# Reading a nanobody interface on a phage SGNH hydrolase

The surface this nanobody covers runs from a short helix, through a loop with an exposed methionine, to the edge of a strand, with a tryptophan and a lysine on a neighboring helix. It belongs to an SGNH hydrolase domain-containing protein from an uncultured Caudovirales phage. Every structure and outcome here comes from computer prediction, and none is an experimental measurement.

Target sequence: MLECLIVGDSIAVGTSNVKMECESYAKSGINSSNWNKKYKDVNLKSEVVIISLGSNDYKGIDTEKEIKLLRNKVKASRVYWILPAIKPHVQDIVKKVAEENGDIILPITRLQKDGIHPSWAGYKELAEKAK

Starting nanobody: EVQLVESGGGLVQPGGSLRLSCAASGRTDSIFRMGWFRQAPGQEREFVALIFLGNGRTDYSDSAKGRFTISRDNAKNTVYLQMNSLKPEDTGVYFCAAKEFDEGVRVYWGQGTQVTVSS

Modelled complex:
């Protein structure tokens, strides 16, 4: 019985560092297409699932298709999406997919200088809000 | 395989102190974080404290900050939770957790140790 699971890119890695109780399938720099390829056979069943993907997607990636593919495999009571801080088109897609599935959006409110990654306080806030 | 064994729980009066220990054994070379969680009957398990074994950085829940201190023994695969100024709301089962660093991270849990704060 898995209590929570974190999946995605470097932001998922950082959140997992703070939210100790969650197991994770995450890799820094990974885009949504490569995430699906790398983790195609993992079991995404958990009470809570936290997803961070899309910040590394380039124009050739159909982000909506890729994150819907992932979301369709998720079996959870609550699903949280960490909203990318960049790429407005990706942000819109994440919001749309979350809304369609009754999922919860977690915005990044405290960022590092790069404007992409949460600060340490930002990671703590994400970990605390993803109950 | 990592095994975690907690000890040091018990009955204590309000205002008292306890020191919990968590000894890690097995394949511990991949464990880079350890922490403490607690659970009262009928409630979800809640975060108390964590320590990064590599650099010693710590973090605490709001309820633990200022009263509890997580520490480690460099010579042992053991972490401690010093709990001071205990209150009845600190009552619960305290679990040690250990987490691997890297992709596909698993979480290991101890069996828990009971802490009861009551007059």
């Amino acid at each position: 019985m898995l209590e929570c699971l974190i999946v995605g890119d470097s932001i998922a890695v950082g959140t997992s560092n703070v939210k100790m109780e969650c197991e994770s399938y995450a890799k820094s720099g990974i885009n949504s297409s490569n995430w699906n390829k790398k983790y195609k056979d993992v079991n995404l069943k958990s009470e809570v699932v936290i997803i961070s993907l899309g910040s590394n997607d380039y124009k050739g990636i159909d982000t909506e298709k890729e994150i819907k593919l992932l979301r369709n495999k998720v079996k959870a009571s609550r699903v949280y999406w960490i909203l990318p801080a960049i790429k407005p088109h990706v942000q819109d897609i994440v919001k749309k997919v979350a809304e369609e599935n009754g999922d919860i959006i977690l915005p990044i409110t405290r960022l590092q200088k790069d404007g992409i990654h949460p600060s340490w306080a930002g990671y703590k806030e994400l970990a605390e809000k993803a109950k | 395989e990592v095994q975690l064994v907690e000890s040091g729980g018990g009955l204590v009066q309000p205002g008292g102190s306890l020191r919990l220990s968590c000894a890690a054994s097995g394949r511990t070379d991949s464990i880079f974080r350890m922490g403490w969680f607690r659970q009262a009957p009928g409630q979800e398990r809640e975060f108390v404290a964590l320590i990064f074994l590599g650099n010693g950085r710590t973090d605490y829940s709001d309820s633990a900050k200022g009263r509890f201190t997580i520490s480690r023994d460099n010579a042992k695969n053991t972490v401690y939770l010093q709990m001071n100024s205990l209150k009845p709301e600190d009552t619960g089962v305290y679990f040690c957790a250990a987490k691997e660093f890297d992709e596909g991270v698993r979480v290991y849990w101890g069996q828990g140790t009971q802490v009861t704060v009551s007059s």

Numbering is sequential along each chain and follows no antibody scheme. Each variant is made from, and compared with, the best design so far, called the reference.

## F52L

In the binder's CDR2, F52 rests against target N17 and W120. What happens when leucine takes its place?

Result: The variant ranks about level with the reference and is not kept. Leucine retains W120 but loses N17, while binder D102 picks up target V13. A smaller hydrophobic side chain seems adequate here, though the new contact may offset a loss.

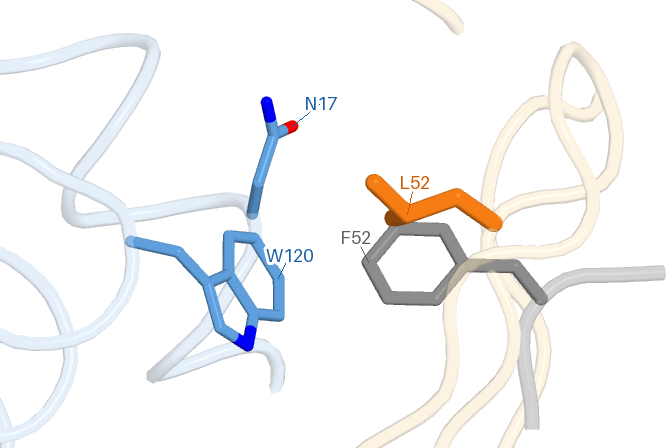
F52L beside target N17 and W120, with the old side chain in gray, the new one in orange and target residues in blue. Dashes in these pictures mark polar contacts in a single prediction; a bond that most other predictions lack is treated as absent in the text.

## M34R

Binder M34, in CDR1, only grazes target M20. How does a positively charged arginine fare there?

Result: Computed binding goes up, and M34R enters the reference. Arginine also just grazes M20, so the contacts do not explain the gain. This position usually faces the nanobody's interior, making an indirect effect on CDR1 plausible.

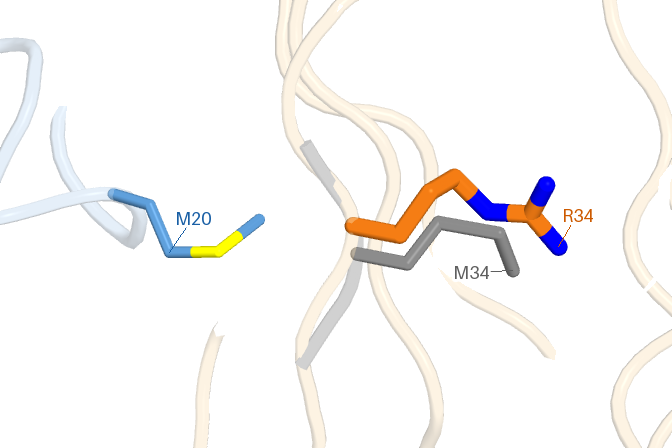
M34R with target M20.

## F52M + A97F

Binder F52 lies against target N17 and W120, and A97, at the base of CDR3, brushes target M20. What follows from pairing a flexible methionine with a bulky phenylalanine?

Result: The pair ranks far lower and is dropped. The nanobody can no longer be placed reliably on the target. A large ring at 97 may crowd the space around M20, but the two changes cannot be judged separately.

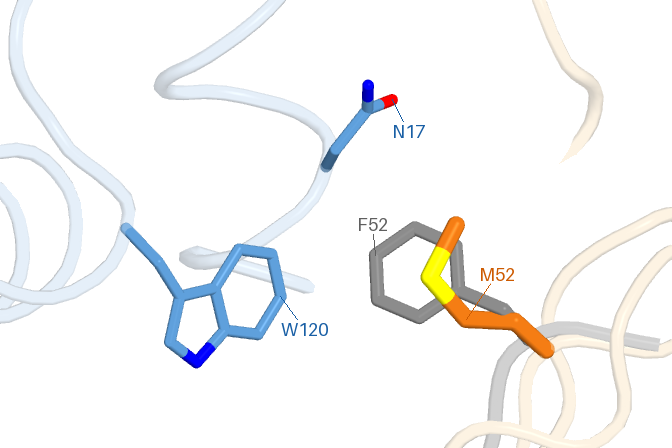
F52M with target N17 and W120.

## L50I + E103I

Binder L50, in CDR2, touches target V18, while E103, in CDR3, forms salt bridges with target K27 and K38. What does isoleucine at both positions do?

Result: The variant underperforms badly in silico, with no dependable binding arrangement, and is discarded. Isoleucine at 103 cannot pair with lysines, and at 50 it moves the branch point closer to the backbone. Either could be responsible.

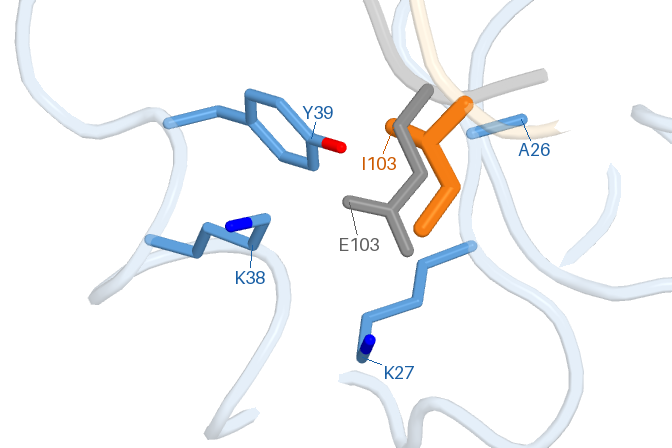
E103I with target A26, K27, K38 and Y39.

## R33Q

Binder R33, in CDR1, hydrogen-bonds to the backbone of target S16 and to N17, which it also leans on. How does a shorter, neutral glutamine compare?

Result: It ranks far higher, and R33Q is carried forward. Glutamine hydrogen-bonds to the N17 backbone and lies against M20. Elsewhere, binder R106 settles against target E23, and binder E103 loses its salt bridge with K27. The amide probably fits this end of the helix more easily than arginine, keeping a hydrogen bond without bringing a charge.

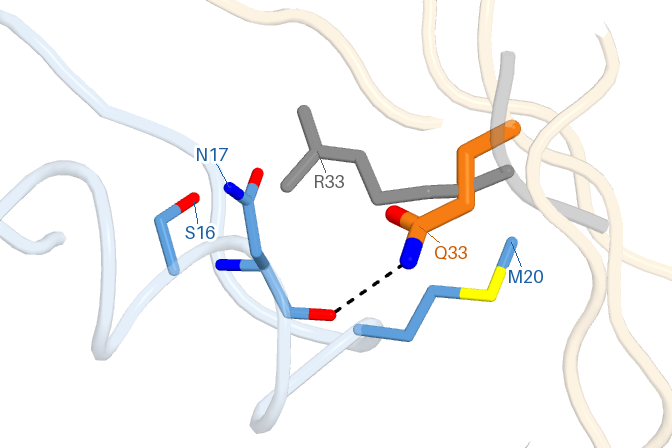
R33Q with target S16, N17 and M20.

## K99Q

Binder K99, in CDR3, hydrogen-bonds to the backbone of target S16, K19 and C22 and to the S16 side chain, and runs alongside M20. What is the effect of glutamine here?

Result: The change is predicted to destabilize the complex severely and is rejected. No trustworthy placement emerges. Lysine's charged tip can donate hydrogen bonds to several backbone carbonyls at once, which a shorter, neutral amide probably cannot match.

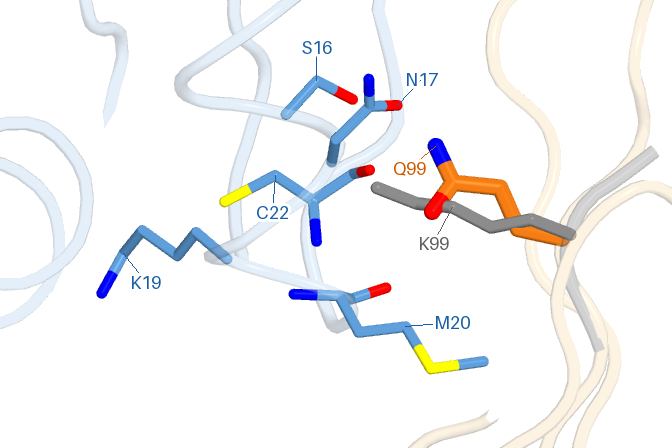
K99Q, overlaid on the earlier design's pose, with target S16, N17, K19, M20 and C22.

## R34I

Binder R34 makes only glancing contact with target M20. What if it becomes a hydrophobic isoleucine?

Result: Computed binding is essentially unchanged, so R34 stays. Isoleucine is just as peripheral, while binder L50 gains contact with M20 and binder D59 a hydrogen bond to target W120. Since such different side chains rank alike, the earlier gain over methionine is unlikely to depend on positive charge.

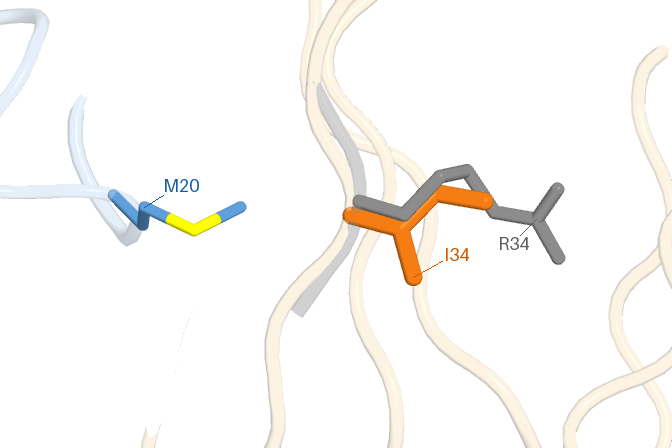
R34I with target M20.

## Q33V

Binder Q33 hydrogen-bonds to the target N17 backbone and touches M20. How does a small, nonpolar valine perform?

Result: Computed binding falls sharply, and Q33 is retained. Valine still meets M20, as binder L50 now does, but the hydrogen bond is gone. Together with the arginine comparison, this suggests that position 33 prefers a polar side chain of moderate size.

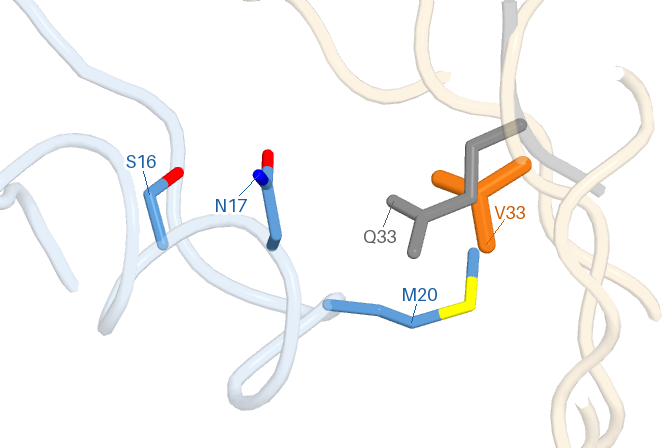
Q33V with target S16, N17 and M20.

## S30G + T58S

Neither binder S30, in CDR1, nor T58, in CDR2, consistently touches the target. What comes of trimming both?

Result: The ranking holds about steady, and the pair is not adopted. Both positions remain out of contact, which probably explains the tolerance. Binder L50 gains target M20 and D59 a hydrogen bond to W120, again without a clear benefit.

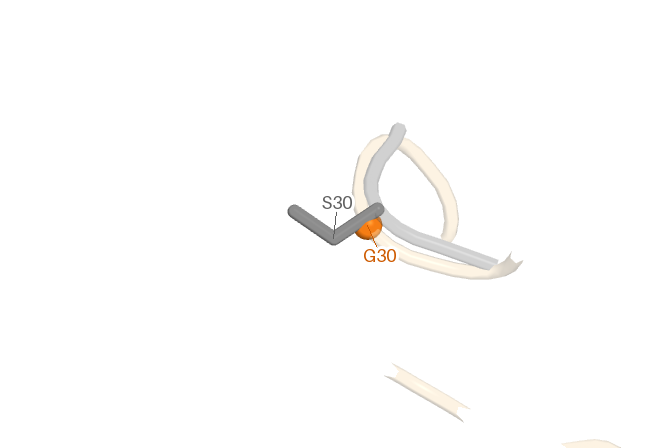
S30G, with no target residue near enough to draw.

## F52Y + R106W

Binder F52 contacts target N17 and W120. In CDR3, R106 lies along target E23 and Y25, with a salt bridge to the first and a hydrogen bond to the second. How do tyrosine and tryptophan serve in their places?

Result: This variant ranks far below the reference and is set aside, its position on the target uncertain. Tryptophan cannot form the salt bridge, and tyrosine adds a hydroxyl that may not fit near N17. The outcome does not show which matters more.

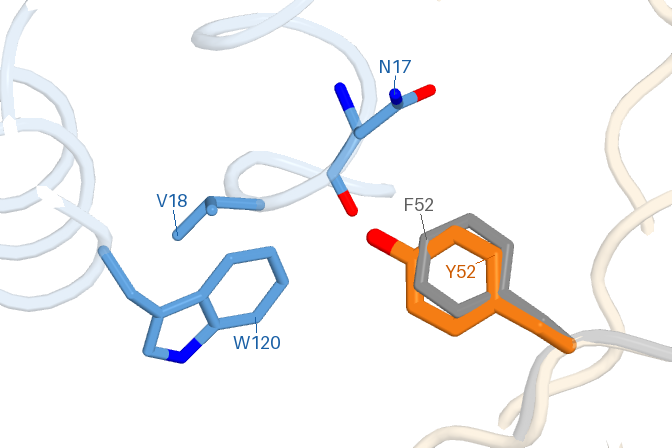
F52Y, overlaid on the earlier design's pose, with target N17, V18 and W120.

## G104I

Binder G104, in CDR3, skims target S24 and Y25. What does giving it a side chain do?

Result: It performs much like the reference in silico, and glycine stays. Isoleucine rests on Y25, while binder E103 gains a backbone hydrogen bond with target A26 and regains its salt bridge to K27. The extra contacts bring no net gain, perhaps because the loop pays for losing glycine's flexibility.

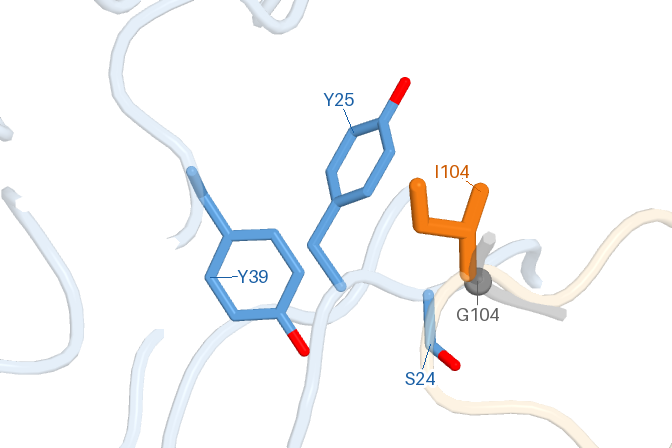
G104I with target S24, Y25 and Y39.

## L50F

In the current reference, binder L50 lightly touches target N17, V18 and M20. How does a larger, aromatic side chain compare?

Result: The two rank about equally, so leucine remains. Phenylalanine makes fuller contact with V18 and reaches W120. This hydrophobic patch appears to have room for a ring without needing one.

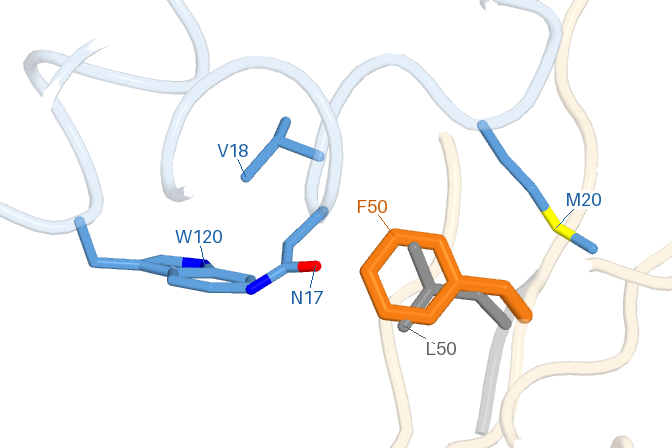
L50F with target N17, V18, M20 and W120.

## F52Q

Binder F52 sits against target N17 and W120. What happens with a polar glutamine there?

Result: The variant ranks lower and is not taken forward. Glutamine loses W120 and only brushes N17. Leucine kept W120 and held its rank, so hydrophobic contact with the tryptophan is probably what this position contributes.

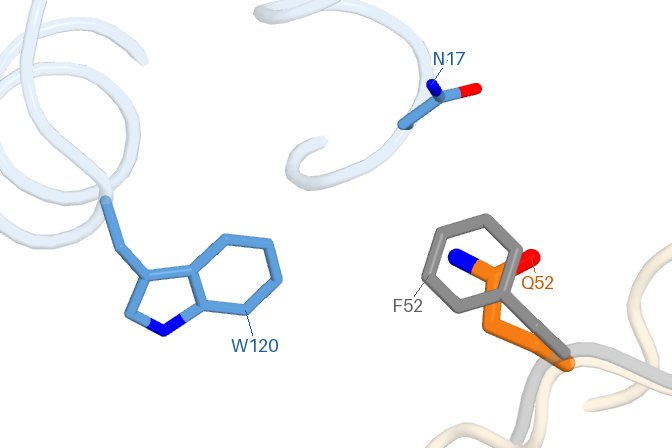
F52Q with target N17 and W120.

## E100Q + F101Q

Binder E100 and F101 sit in CDR3 without lasting contact with the target. What does glutamine at both positions do?

Result: The pair outperforms the reference in silico, and both changes are kept. Neither glutamine engages the target, so contacts offer no explanation. Removing a charge and an aromatic ring next to binder K99 may affect how the loop sits, but neither change can be credited alone.

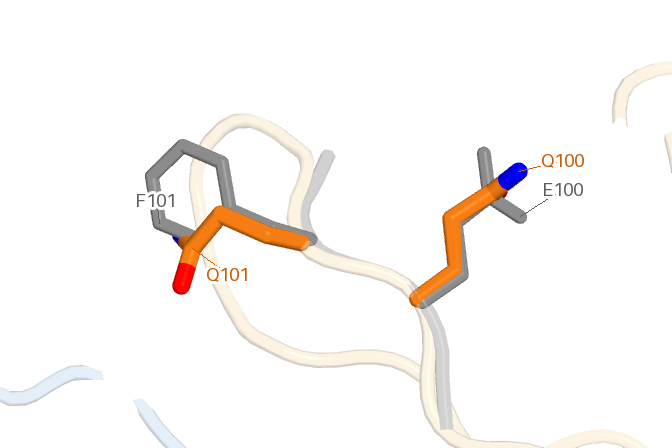
E100Q + F101Q, with no target residue near enough to draw.

## G35Y

Binder G35, at the end of CDR1, lies at the edge of contact with target M20. What is the effect of a tyrosine?

Result: Computed binding drops steeply, and glycine is retained. The prediction finds no convincing way to seat the nanobody. Glycine probably leaves room for M20, and a tyrosine ring would fill that space.

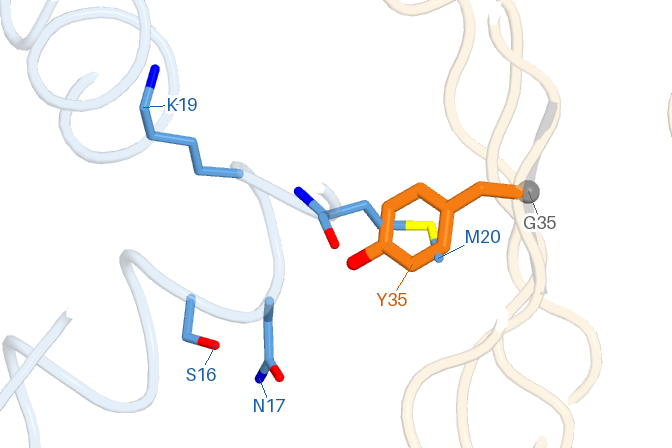
G35Y, overlaid on the earlier design's pose, with target S16, N17, K19 and M20.

## K99F

Binder K99 hydrogen-bonds to target S16, K19 and C22 and flanks M20. How does a hydrophobic phenylalanine do in this position?

Result: It ranks far lower and is rejected, leaving the arrangement of the complex unresolved. A ring might contact M20, but it offers the backbone carbonyls no hydrogen bonds. With glutamine also faring poorly, lysine's reach and charged tip both look important.

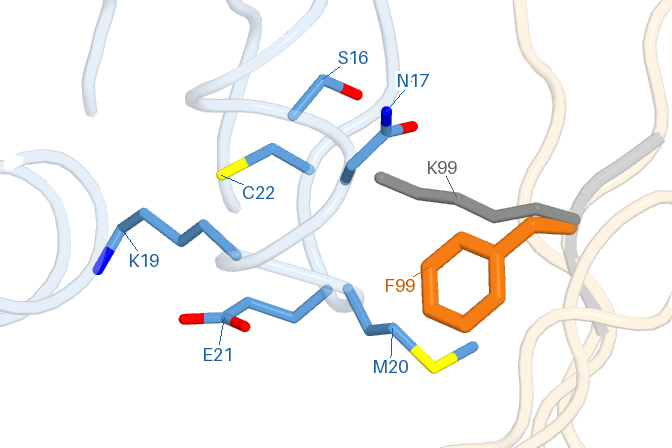
K99F, overlaid on the earlier design's pose, with target S16, N17, K19, M20, E21 and C22.

## D59R

Binder D59, in CDR2, touches target W120 and forms a salt bridge with K124. What does reversing its charge do?

Result: The change is predicted to destabilize the complex, so D59 stays. Arginine keeps W120 but loses K124, which pairs with binder D62 instead, and the salt bridge between binder R45 and target E3 disappears. An acidic side chain probably suits the nearby lysine better.

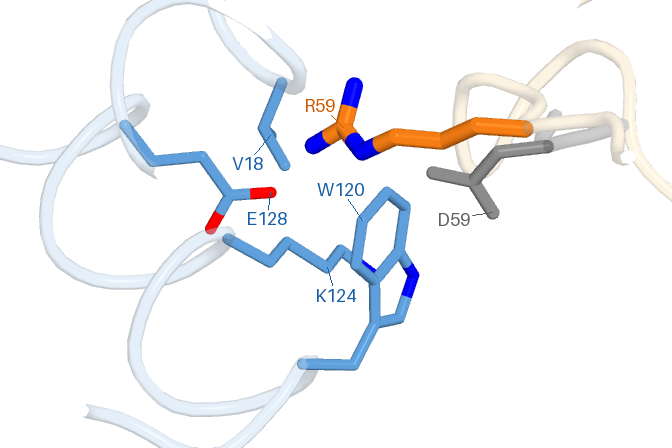
D59R with target V18, W120, K124 and E128.

## R57I

Binder R57, in CDR2, leans on target W120. What happens when it is shortened to isoleucine?

Result: The ranking barely moves, and the reference stands. Isoleucine makes no consistent contact with the target, suggesting that R57 adds little while binder F52 and D59 also meet W120.

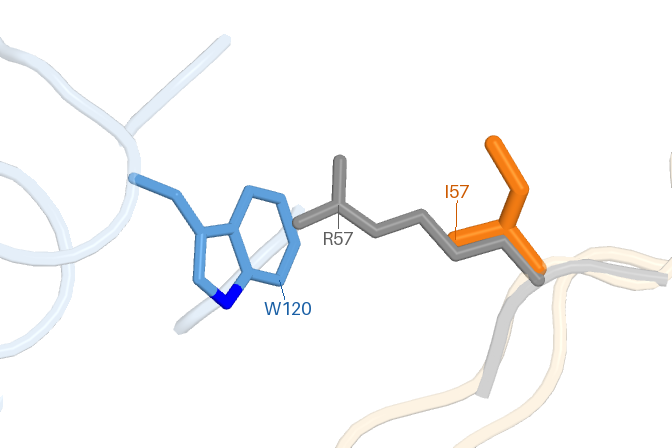
R57I with target W120.

## The final design

The best design carries R33Q + M34R + E100Q + F101Q. It ranks far higher than the starting nanobody, and its interface is predicted with confidence.

Final sequence: EVQLVESGGGLVQPGGSLRLSCAASGRTDSIFQRGWFRQAPGQEREFVALIFLGNGRTDYSDSAKGRFTISRDNAKNTVYLQMNSLKPEDTGVYFCAAKQQDEGVRVYWGQGTQVTVSS

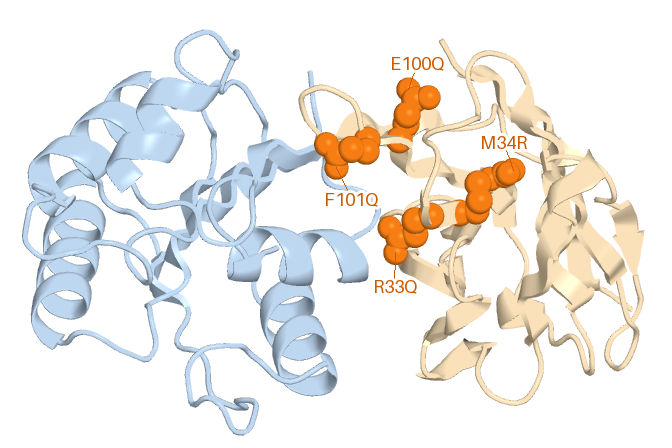
The final complex, with the target in pale blue, the binder in pale orange and the side chains that differ from the start as orange spheres.

## What does this target want from a binder?

The predictions favor precise hydrogen bonding to the target backbone from S16 to C22. Lysine at binder position 99 appears central, with neither glutamine nor phenylalanine a substitute. At binder 33, glutamine is strongly preferred to both arginine and valine.

Target M20 is surrounded by binder Q33, F37, L50 and K99, and the models favor leaving it room with glycine at 35. Near target W120, they favor a hydrophobic residue at binder 52, either phenylalanine or leucine, and an acid at 59 to pair with target K124. Binder V105 and V107 hydrogen-bond through their backbones to target S24 and E23, W109 rests on E21, and R45 pairs with E3, although no variant changes these residues.

The changes to avoid, by these predictions, are replacing K99, adding bulk at 35, removing the hydrogen bond at 33, and putting glutamine at 52 or a positive charge at 59. Extra contacts from 50 or 104 bring no computed advantage, whereas changes at 34 and jointly at 100 and 101 raise the ranking with little or no direct contact.